A binder for this site on the GIY-YIG domain-containing protein of Planctobacterium marinum had to meet two chemical demands. Aromatic and aliphatic side chains on the strands and helices offered surface to bury, but among them lay charged residues and backbone groups that needed polar partners once water was displaced. All structures and binding effects described here came from computation rather than measurement.

Target sequence: MVAKTLMWFVYLLRVQQSQALYCGISNDLEARIASHRKGTGAKYLRNKPFELVWFMALEGRSLASKYEYQIKRLPKKEKERLVQNAPHPVHFDFSDQQ

Starting nanobody (VHH): QVQLQESGGGLEQPGGSLRLSCATSGVLSSFNSIGWYRQAPGKQRELVATFLTEGITIYADFVEGRFTISRDNAKNTVYLQMNGLRPEDTAVYYCHAQRISPRRISVYDYWGQGTQVTVSS

In silico complex, binder last:
């Protein structure tokens, strides 16, 4: 069974210059981030350095869309709570995973 | 190693109530999300309710205001109050938590063993 291959992601990117948080969804987070960096993704992100600062893995696009809608409507300080509450932001060894 | 232990399931009549508990061996704030899924026989597992963080929750549409997720940080426990139970709520209810690393784009999922909720027809 390949249950994890059905995953969708809702994610937050931090635009480095403005410190704005951009929210999106994807079924292939690495590929989507690469597309954004190449300038073939969201127009808002073209030529703007950014970093991935938060995400959540969800079963299915419908759930990811519902989360995206709710997260986009959060005030920025609440979005910052999601980012700042992320556990183990530094040097957690993930070599035993993936 | 994180462990999740559900309790509080059982048999109820339509319209009845149950409160599920999920005790965790980890600190609740260490999870990026924690909440409840369910799976009925022959169906796919589905979200019921989850915290994205304290104060921010998501409910599935079918909940229709009947269930409430809550948490007690001092007890490292998450609850699901289930009111207005219907036969279609019959399922195994699982506690689920997730930790993530944005830098490595990696995820750890944690599942309890489940607790049976049965609503008689």
């Amino acid at each position: 069974m390949v249950a994890k291959t059905l995953m969708w992601f809702v994610y937050l990117l931090r635009v480095q210059q403005s410190q704005a948080l951009y929210c999106g969804i994807s079924n292939d987070l690495e590929a989507r981030i690469a597309s954004h960096r190449k300038g073939t993704g969201a127009k808002y992100l073209r030529n703007k350095p950014f970093e991935l600062v938060w995400f959540m893995a969800l079963e299915g696009r419908s759930l990811a869309s519902k989360y995206e809608y709710q997260i986009k409507r959060l005030p920025k300080k609440e979005k910052e709570r999601l980012v700042q509450n992320a556990p183990h932001p530094v040097h957690f060894d993930f070599s035993d995973q993936q | 190693q994180v462990q999740l232990q559900e309790s509080g399931g059982g048999l109820e009549q339509p319209g009845g109530s149950l409160r599920l508990s999920c005790a965790t061996s980890g600190v609740l704030s260490s999870f990026n999300s924690i909440g409840w899924y369910r799976q009925a026989p022959g169906k796919q597992r589905e979200l019921v309710a989850t915290f994205l963080t304290e104060g921010i929750t998501i409910y599935a549409d079918f909940v229709e205001g009947r269930f409430t997720i809550s948490r007690d940080n001092a007890k490292n426990t998450v609850y699901l109050q289930m009111n207005g139970l219907r036969p279609e709520d019959t399922a195994v209810y699982y506690c689920h938590a997730q930790r993530i690393s944005p830098r490595r784009i990696s995820v750890y999922d944690y599942w309890g063993q489940g607790t049976q909720v049965t609503v008689s027809s």

Residues were numbered sequentially along each chain, not by an antibody scheme. Initially, the binder's CDR2 lay mainly against the helices bearing target Tyr67 and Leu82, while CDR3 ran along the target strand from Leu52 to Ala57. Each step mutated the best binder so far, called the template, and was compared with it.

The first step was T53R in CDR2, where threonine had rested on target Leu82 and hydrogen-bonded to Asn85. With T53R, predicted binding came out stronger than for the starting design, and the variant became the template. Arginine hydrogen-bonded to the backbone of target Leu82, Gln84 and Asn85 and lay against Ala86, suggesting that its long side chain reached carbonyls exposed at the helix end. The pose also shifted, and binder Asn32 and Tyr37 gained hydrogen bonds to the target.

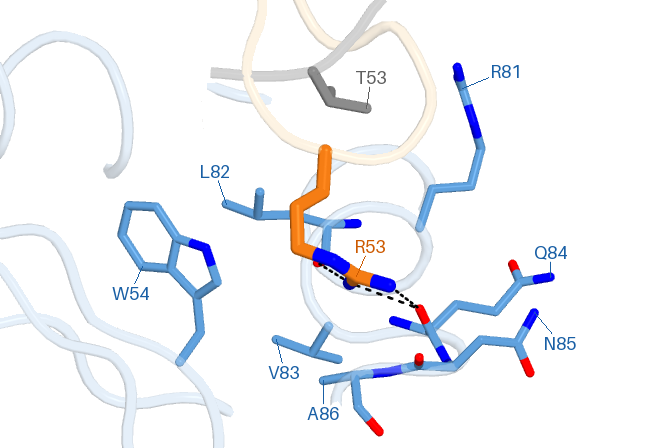
T53R beside target Leu82, Gln84, Asn85 and Ala86, with the old side chain gray, the new one orange and target residues blue. Dashes in these pictures mark polar contacts in a single prediction; the text follows the consensus of the predictions, so the two can differ.

R53T/I56S restored that threonine and altered CDR2 Ile56, which had nestled among target Leu74, Glu78, Arg81 and Leu82. For this binder, modelled association was strongly disfavored relative to the template, and no reliable pose emerged. Losing the arginine's hydrogen bonds or the isoleucine's nonpolar bulk could each have contributed.

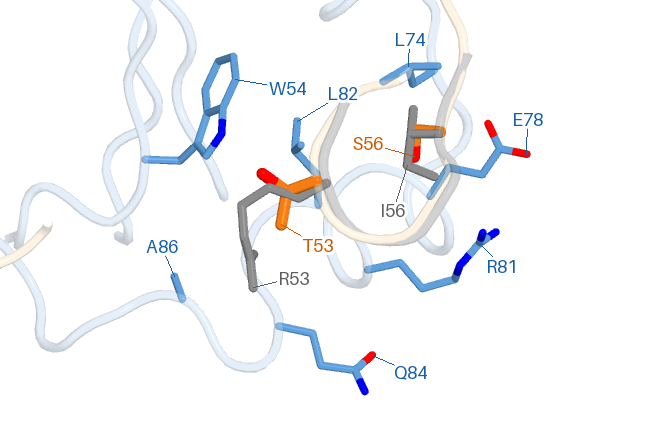
R53T/I56S laid onto the template's pose, near target Leu74, Glu78, Leu82 and Gln84.

N32K/E54R changed two loops. Asn32 in CDR1 had hydrogen-bonded to target Trp54 and the Phe55 backbone, while Glu54 in CDR2 had touched target Arg81 and made a backbone hydrogen bond to it. The pair was predicted to disfavor complex formation sharply, leaving the binder's placement uncertain. A positive charge beside target Arg81 may have been repulsive, although its effect could not be separated from that of the lysine.

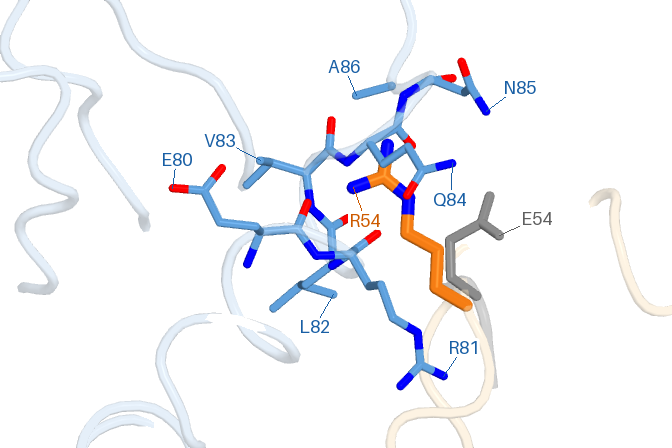
E54R laid onto the template's pose, near target Glu80, Arg81 and Leu82.

R53S shortened the arginine that had reached the backbone of target Leu82, Gln84 and Asn85. Once this mutation was made, the binder was expected to bind worse than the template. Serine only grazed target Leu82 and Asn85, and was probably too small to supply either arginine's reach or threonine's packing.

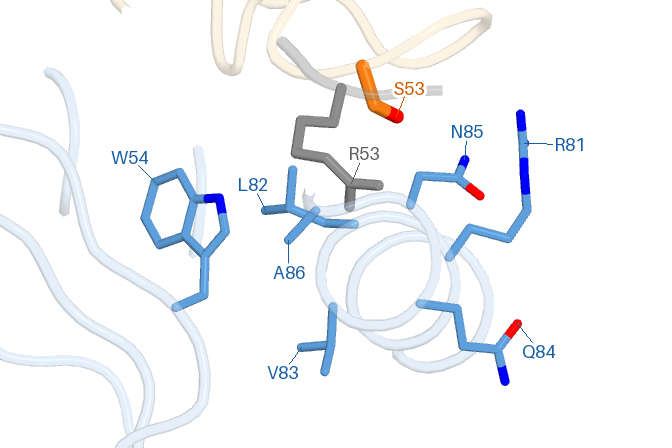
R53S beside target Leu82, Gln84 and Asn85.

Q98V/V107Y replaced two CDR3 residues that had both rested on target Ala57, with Gln98 also hydrogen-bonding to its backbone. With these mutations, computed binding came out far weaker than for the template, without a dependable pose. Valine could not make the glutamine's side-chain hydrogen bond, and tyrosine added a ring with a hydroxyl to accommodate, but neither mutation was tested alone.

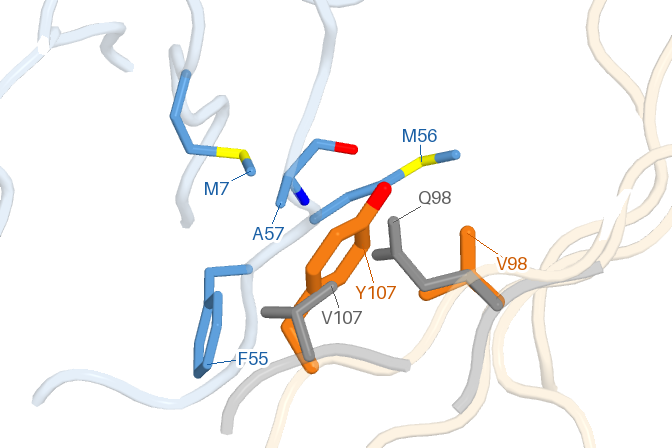
Q98V/V107Y laid onto the template's pose, near target Met7, Phe55 and Ala57.

N32V removed the CDR1 amide that had bonded to target Trp54 and Phe55. For the binder carrying it, predicted association was heavily disfavored relative to the template. No pose could be assigned with confidence, perhaps because a branched hydrocarbon could not satisfy the polar groups at the strand edge.

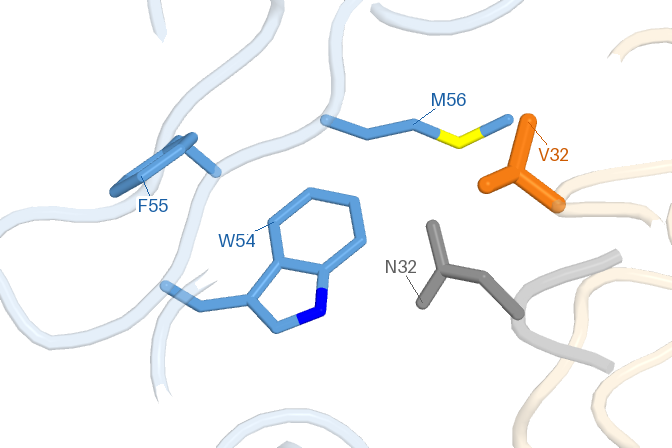
N32V beside target Trp54, Phe55 and Met56.

I56E put a carboxylate where the binder's isoleucine had met target Leu74, Glu78, Arg81 and Leu82. It was predicted to disfavor complex formation severely, and no well-defined complex resulted. Burying a charge between two leucines and close to target Glu78 probably cost more than the nearby Arg81 could repay.

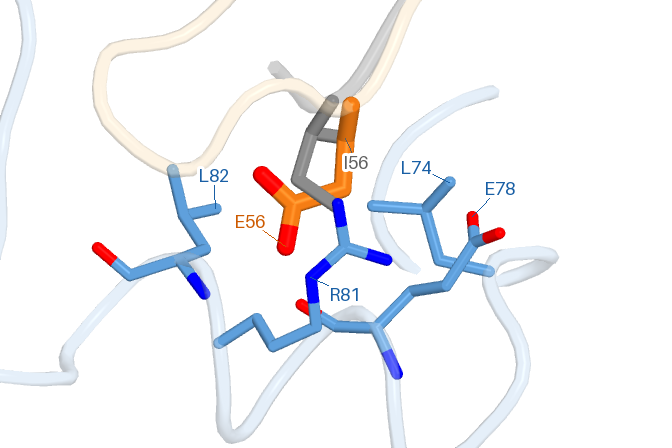
I56E laid onto the template's pose, among target Leu74, Glu78, Arg81 and Leu82.

I56L/R104Y placed an isomer of isoleucine on the same helical patch and replaced CDR3 Arg104, which had no persistent target contact. With both mutations made, the binder was expected to bind far worse than the template, and its position was unresolved. The patch may have been sensitive to side-chain branching, though the tyrosine could also have been responsible.

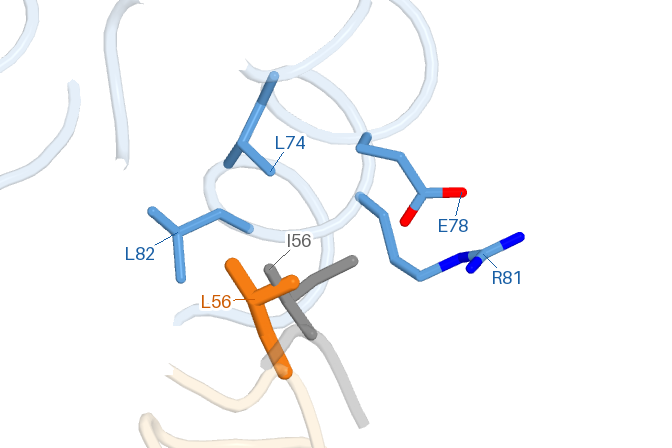
I56L among target Leu74, Glu78, Arg81 and Leu82.

I56S, now alone, set a small hydroxyl side chain where isoleucine had spanned target Leu74 and Leu82. Predicted binding came out far weaker than for the template, again with no trustworthy pose. This mutation was therefore enough to explain the result for R53T/I56S, and it suggested that the patch needed nonpolar cover.

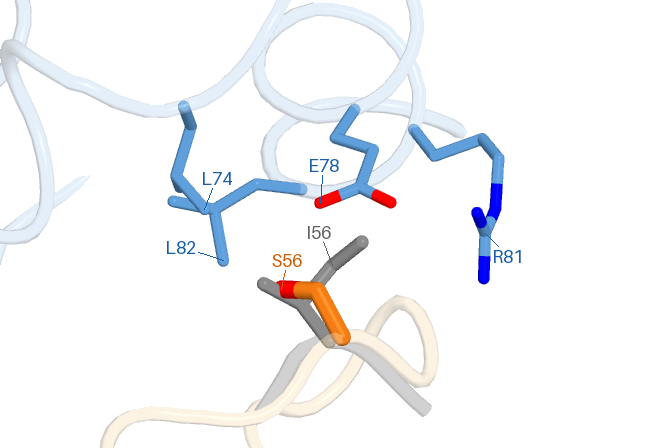
I56S laid onto the template's pose, near target Leu74, Glu78, Arg81 and Leu82.

N32L exchanged the asparagine bonded to target Trp54 and Phe55 for a hydrocarbon of similar shape. For this binder, computed association was greatly disfavored relative to the template, and no convincing pose was found. Together with N32V, this implied that the amide's polarity mattered beyond the space it filled.

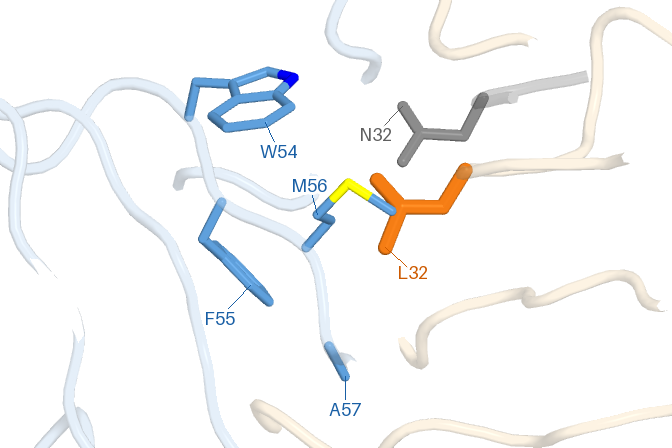
N32L beside target Trp54, Phe55, Met56 and Ala57.

R104W/I105L altered neighbors in CDR3. Arg104 had lacked a steady partner, whereas Ile105 had lain against target Phe9, Phe55 and Phe92. The pair was predicted to leave complex formation essentially unaffected and was not retained. Tryptophan found no lasting contact either, and leucine stayed on target Phe55 and Phe92, apparently an adequate substitute on that aromatic surface.

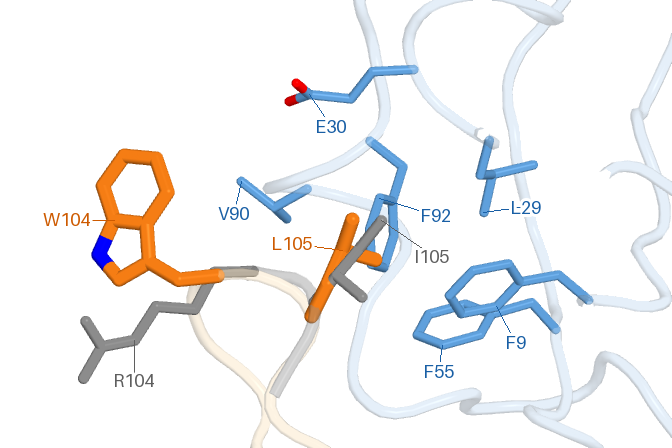
R104W/I105L near target Phe9, Phe55 and Phe92.

G55R added a long, charged side chain at a CDR2 glycine that had only brushed target Arg81. With this mutation in place, the binder was expected to bind far worse than the template. It had no reliable pose, so contacts offered no explanation. Repulsion from target Arg81 was plausible, as was a loop conformation that required glycine.

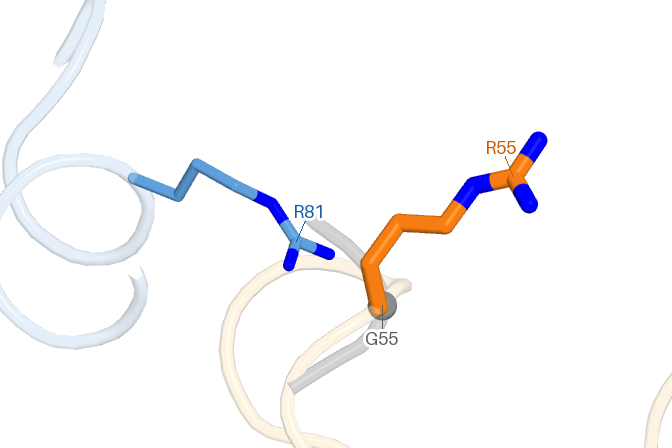
G55R laid onto the template's pose, beside target Arg81.

T57A trimmed a CDR2 threonine that had made marginal contact with target Leu74. With T57A, modelled binding came out weaker than for the template. Alanine made the same marginal contact, so the interface did not explain the loss. The β-branched threonine may have supported the binder's own strand.

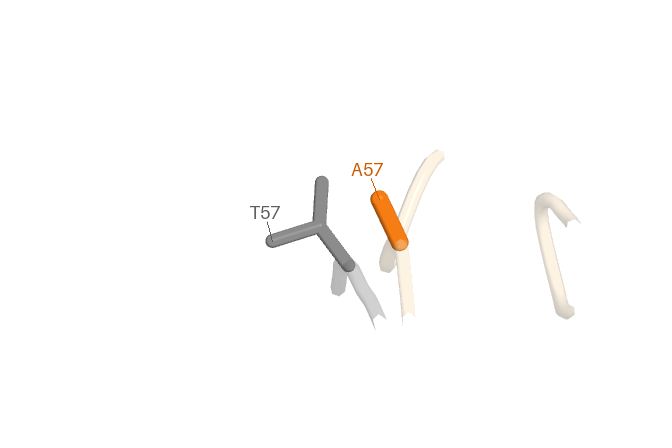
T57A, with no target residue close enough to be drawn.

V107F enlarged the CDR3 valine that had rested on target Ala57. For the binder carrying V107F, predicted association was favored over the template, and this variant, now T53R/V107F, replaced it. The ring kept the contact with target Ala57 and extended to Met7, Phe9 and Phe55, probably covering nonpolar surface beyond valine's reach. The pose shifted as well: binder Arg45 formed a salt bridge with target Glu59, while hydrogen bonds to target Gln70 were lost. Ring size alone thus seemed an unlikely explanation for Q98V/V107Y.

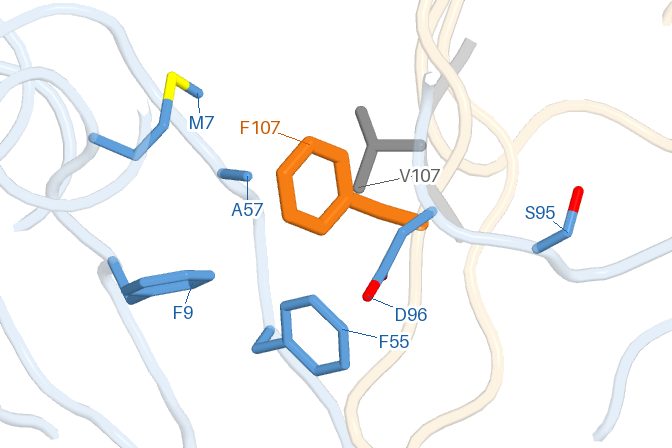
V107F beside target Met7, Phe9, Phe55 and Ala57.

I100R introduced a charge in CDR3, where isoleucine had lain on target Trp54 and Phe55. It was predicted to leave complex formation about unchanged, and the template was kept. Arginine lay along target Phe55 and Phe92 in a shifted pose. Binder Asn32 lost its hydrogen bonds to the strand, while binder Tyr59 and Asp61 regained theirs to target Gln70, so gains and losses may have balanced.

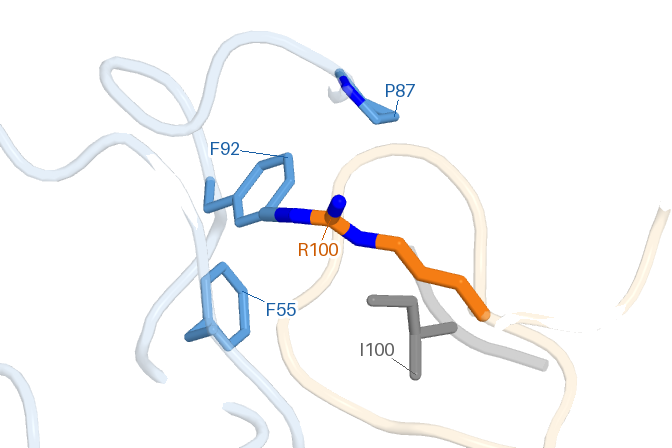
I100R near target Phe55, Pro87 and Phe92, with the old binder laid onto the new pose.

N32F/I105A replaced the asparagine bonded to target Trp54 and Phe55, and shortened Ile105, which in this template touched target Leu29, Glu30 and Leu52. Once both were made, the binder was expected to bind far worse, and no credible pose remained. This agreed with the other nonpolar replacements of binder Asn32, although lost packing at position 105 may have contributed.

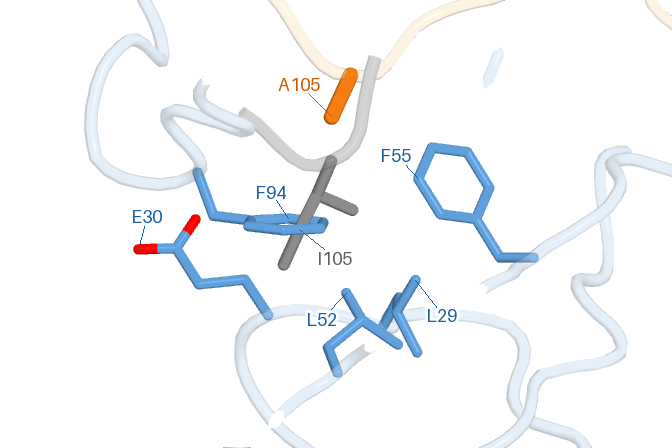
I105A near target Leu29, Glu30 and Leu52.

S29T/R99K made conservative exchanges at CDR1 Ser29 and CDR3 Arg99, which had skimmed target Pro87 and Phe94, respectively. With this pair, computed binding came out about equal to the template, which stayed in place. Threonine had no stable contact and lysine only brushed target Phe92, consistent with peripheral roles for both.

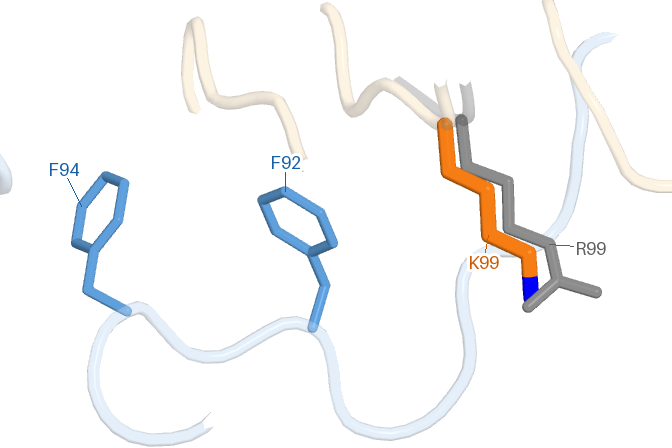
R99K near target Phe92 and Phe94.

I105M substituted a flexible thioether for the CDR3 isoleucine on target Leu29, Glu30 and Leu52. For this binder, predicted association was on par with the template, and the mutation was not carried forward. Methionine touched target Glu30, Ile33 and Leu52. As with leucine earlier, a nonpolar side chain of similar size seemed sufficient.

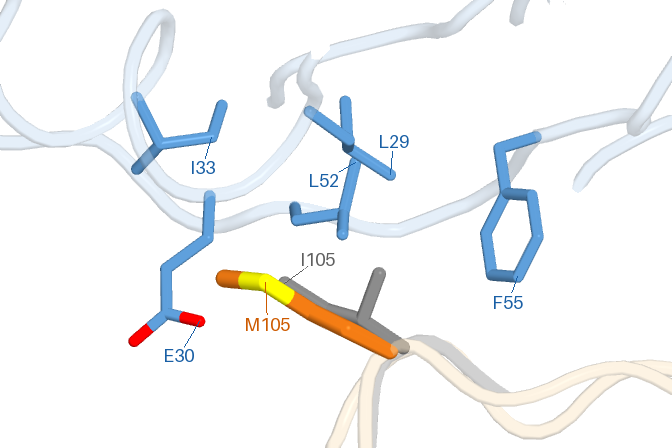
I105M beside target Leu29, Glu30, Ile33 and Leu52.

R53T/S101N combined mutations in CDR2 and CDR3. In this template, Arg53 had rested on target Leu82 and hydrogen-bonded to the Gln84 backbone, while binder Ser101 had touched target Phe94. The pair was predicted to favor complex formation and was adopted. Threonine lay on target Leu82 and bonded to Asn85, and asparagine met target Phe92. Binder Leu52 gained contact with target Tyr67 and Ile71, while binder Asn32 left target Trp54 and Phe55. Arginine had already lost part of its backbone bonding after V107F, which may have made it dispensable, but neither mutation could be credited alone.

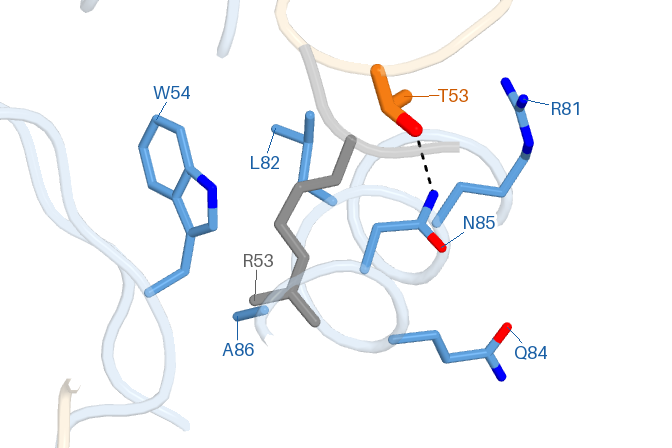
R53T beside target Leu82, Gln84 and Asn85.

This variant was the best overall, with predicted binding far stronger than at the start. Because position 53 had returned to threonine, its net mutations were S101N/V107F.

Final nanobody: QVQLQESGGGLEQPGGSLRLSCATSGVLSSFNSIGWYRQAPGKQRELVATFLTEGITIYADFVEGRFTISRDNAKNTVYLQMNGLRPEDTAVYYCHAQRINPRRISFYDYWGQGTQVTVSS

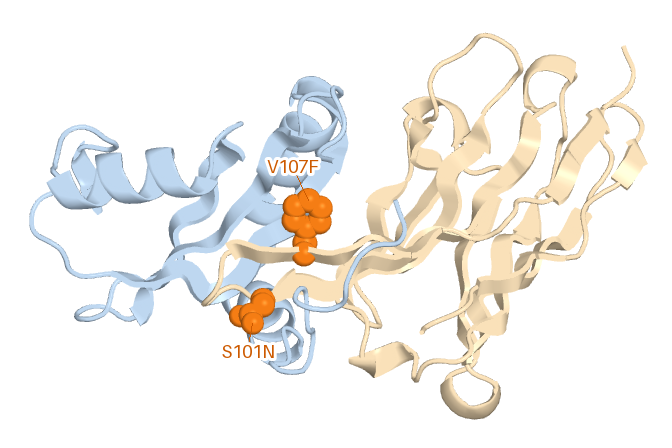
The final complex, with the target pale blue, the binder pale orange and the side chains changed by S101N/V107F as orange spheres.

Overall, the predictions favored a binder that covered two nonpolar regions. On the helices, binder Ile56 lay on target Leu74 and Leu82, accompanied by binder Leu47, Leu52 and Ile58 around target Tyr67, although those three were never varied. On the strands, phenylalanine at binder position 107 covered target Phe9, Phe55 and Ala57. Binder position 105 accepted isoleucine, leucine or methionine, and position 100 accepted isoleucine or arginine.

Around this packing, the predictions favored particular polar residues on the binder. Asparagine was preferred at position 32, even though its partner moved with the pose and ended as the backbone of target Asn85. Position 53 suited arginine or threonine, depending on the rest of the design, each able to hydrogen-bond near that helix end. Binder Gln98 kept its bond to the target Ala57 backbone, but its contribution was not isolated. The changes to avoid, by these predictions, were nonpolar residues at binder position 32, serine at 53, small polar or acidic residues at 56, arginine in place of Gly55 and alanine in place of Thr57.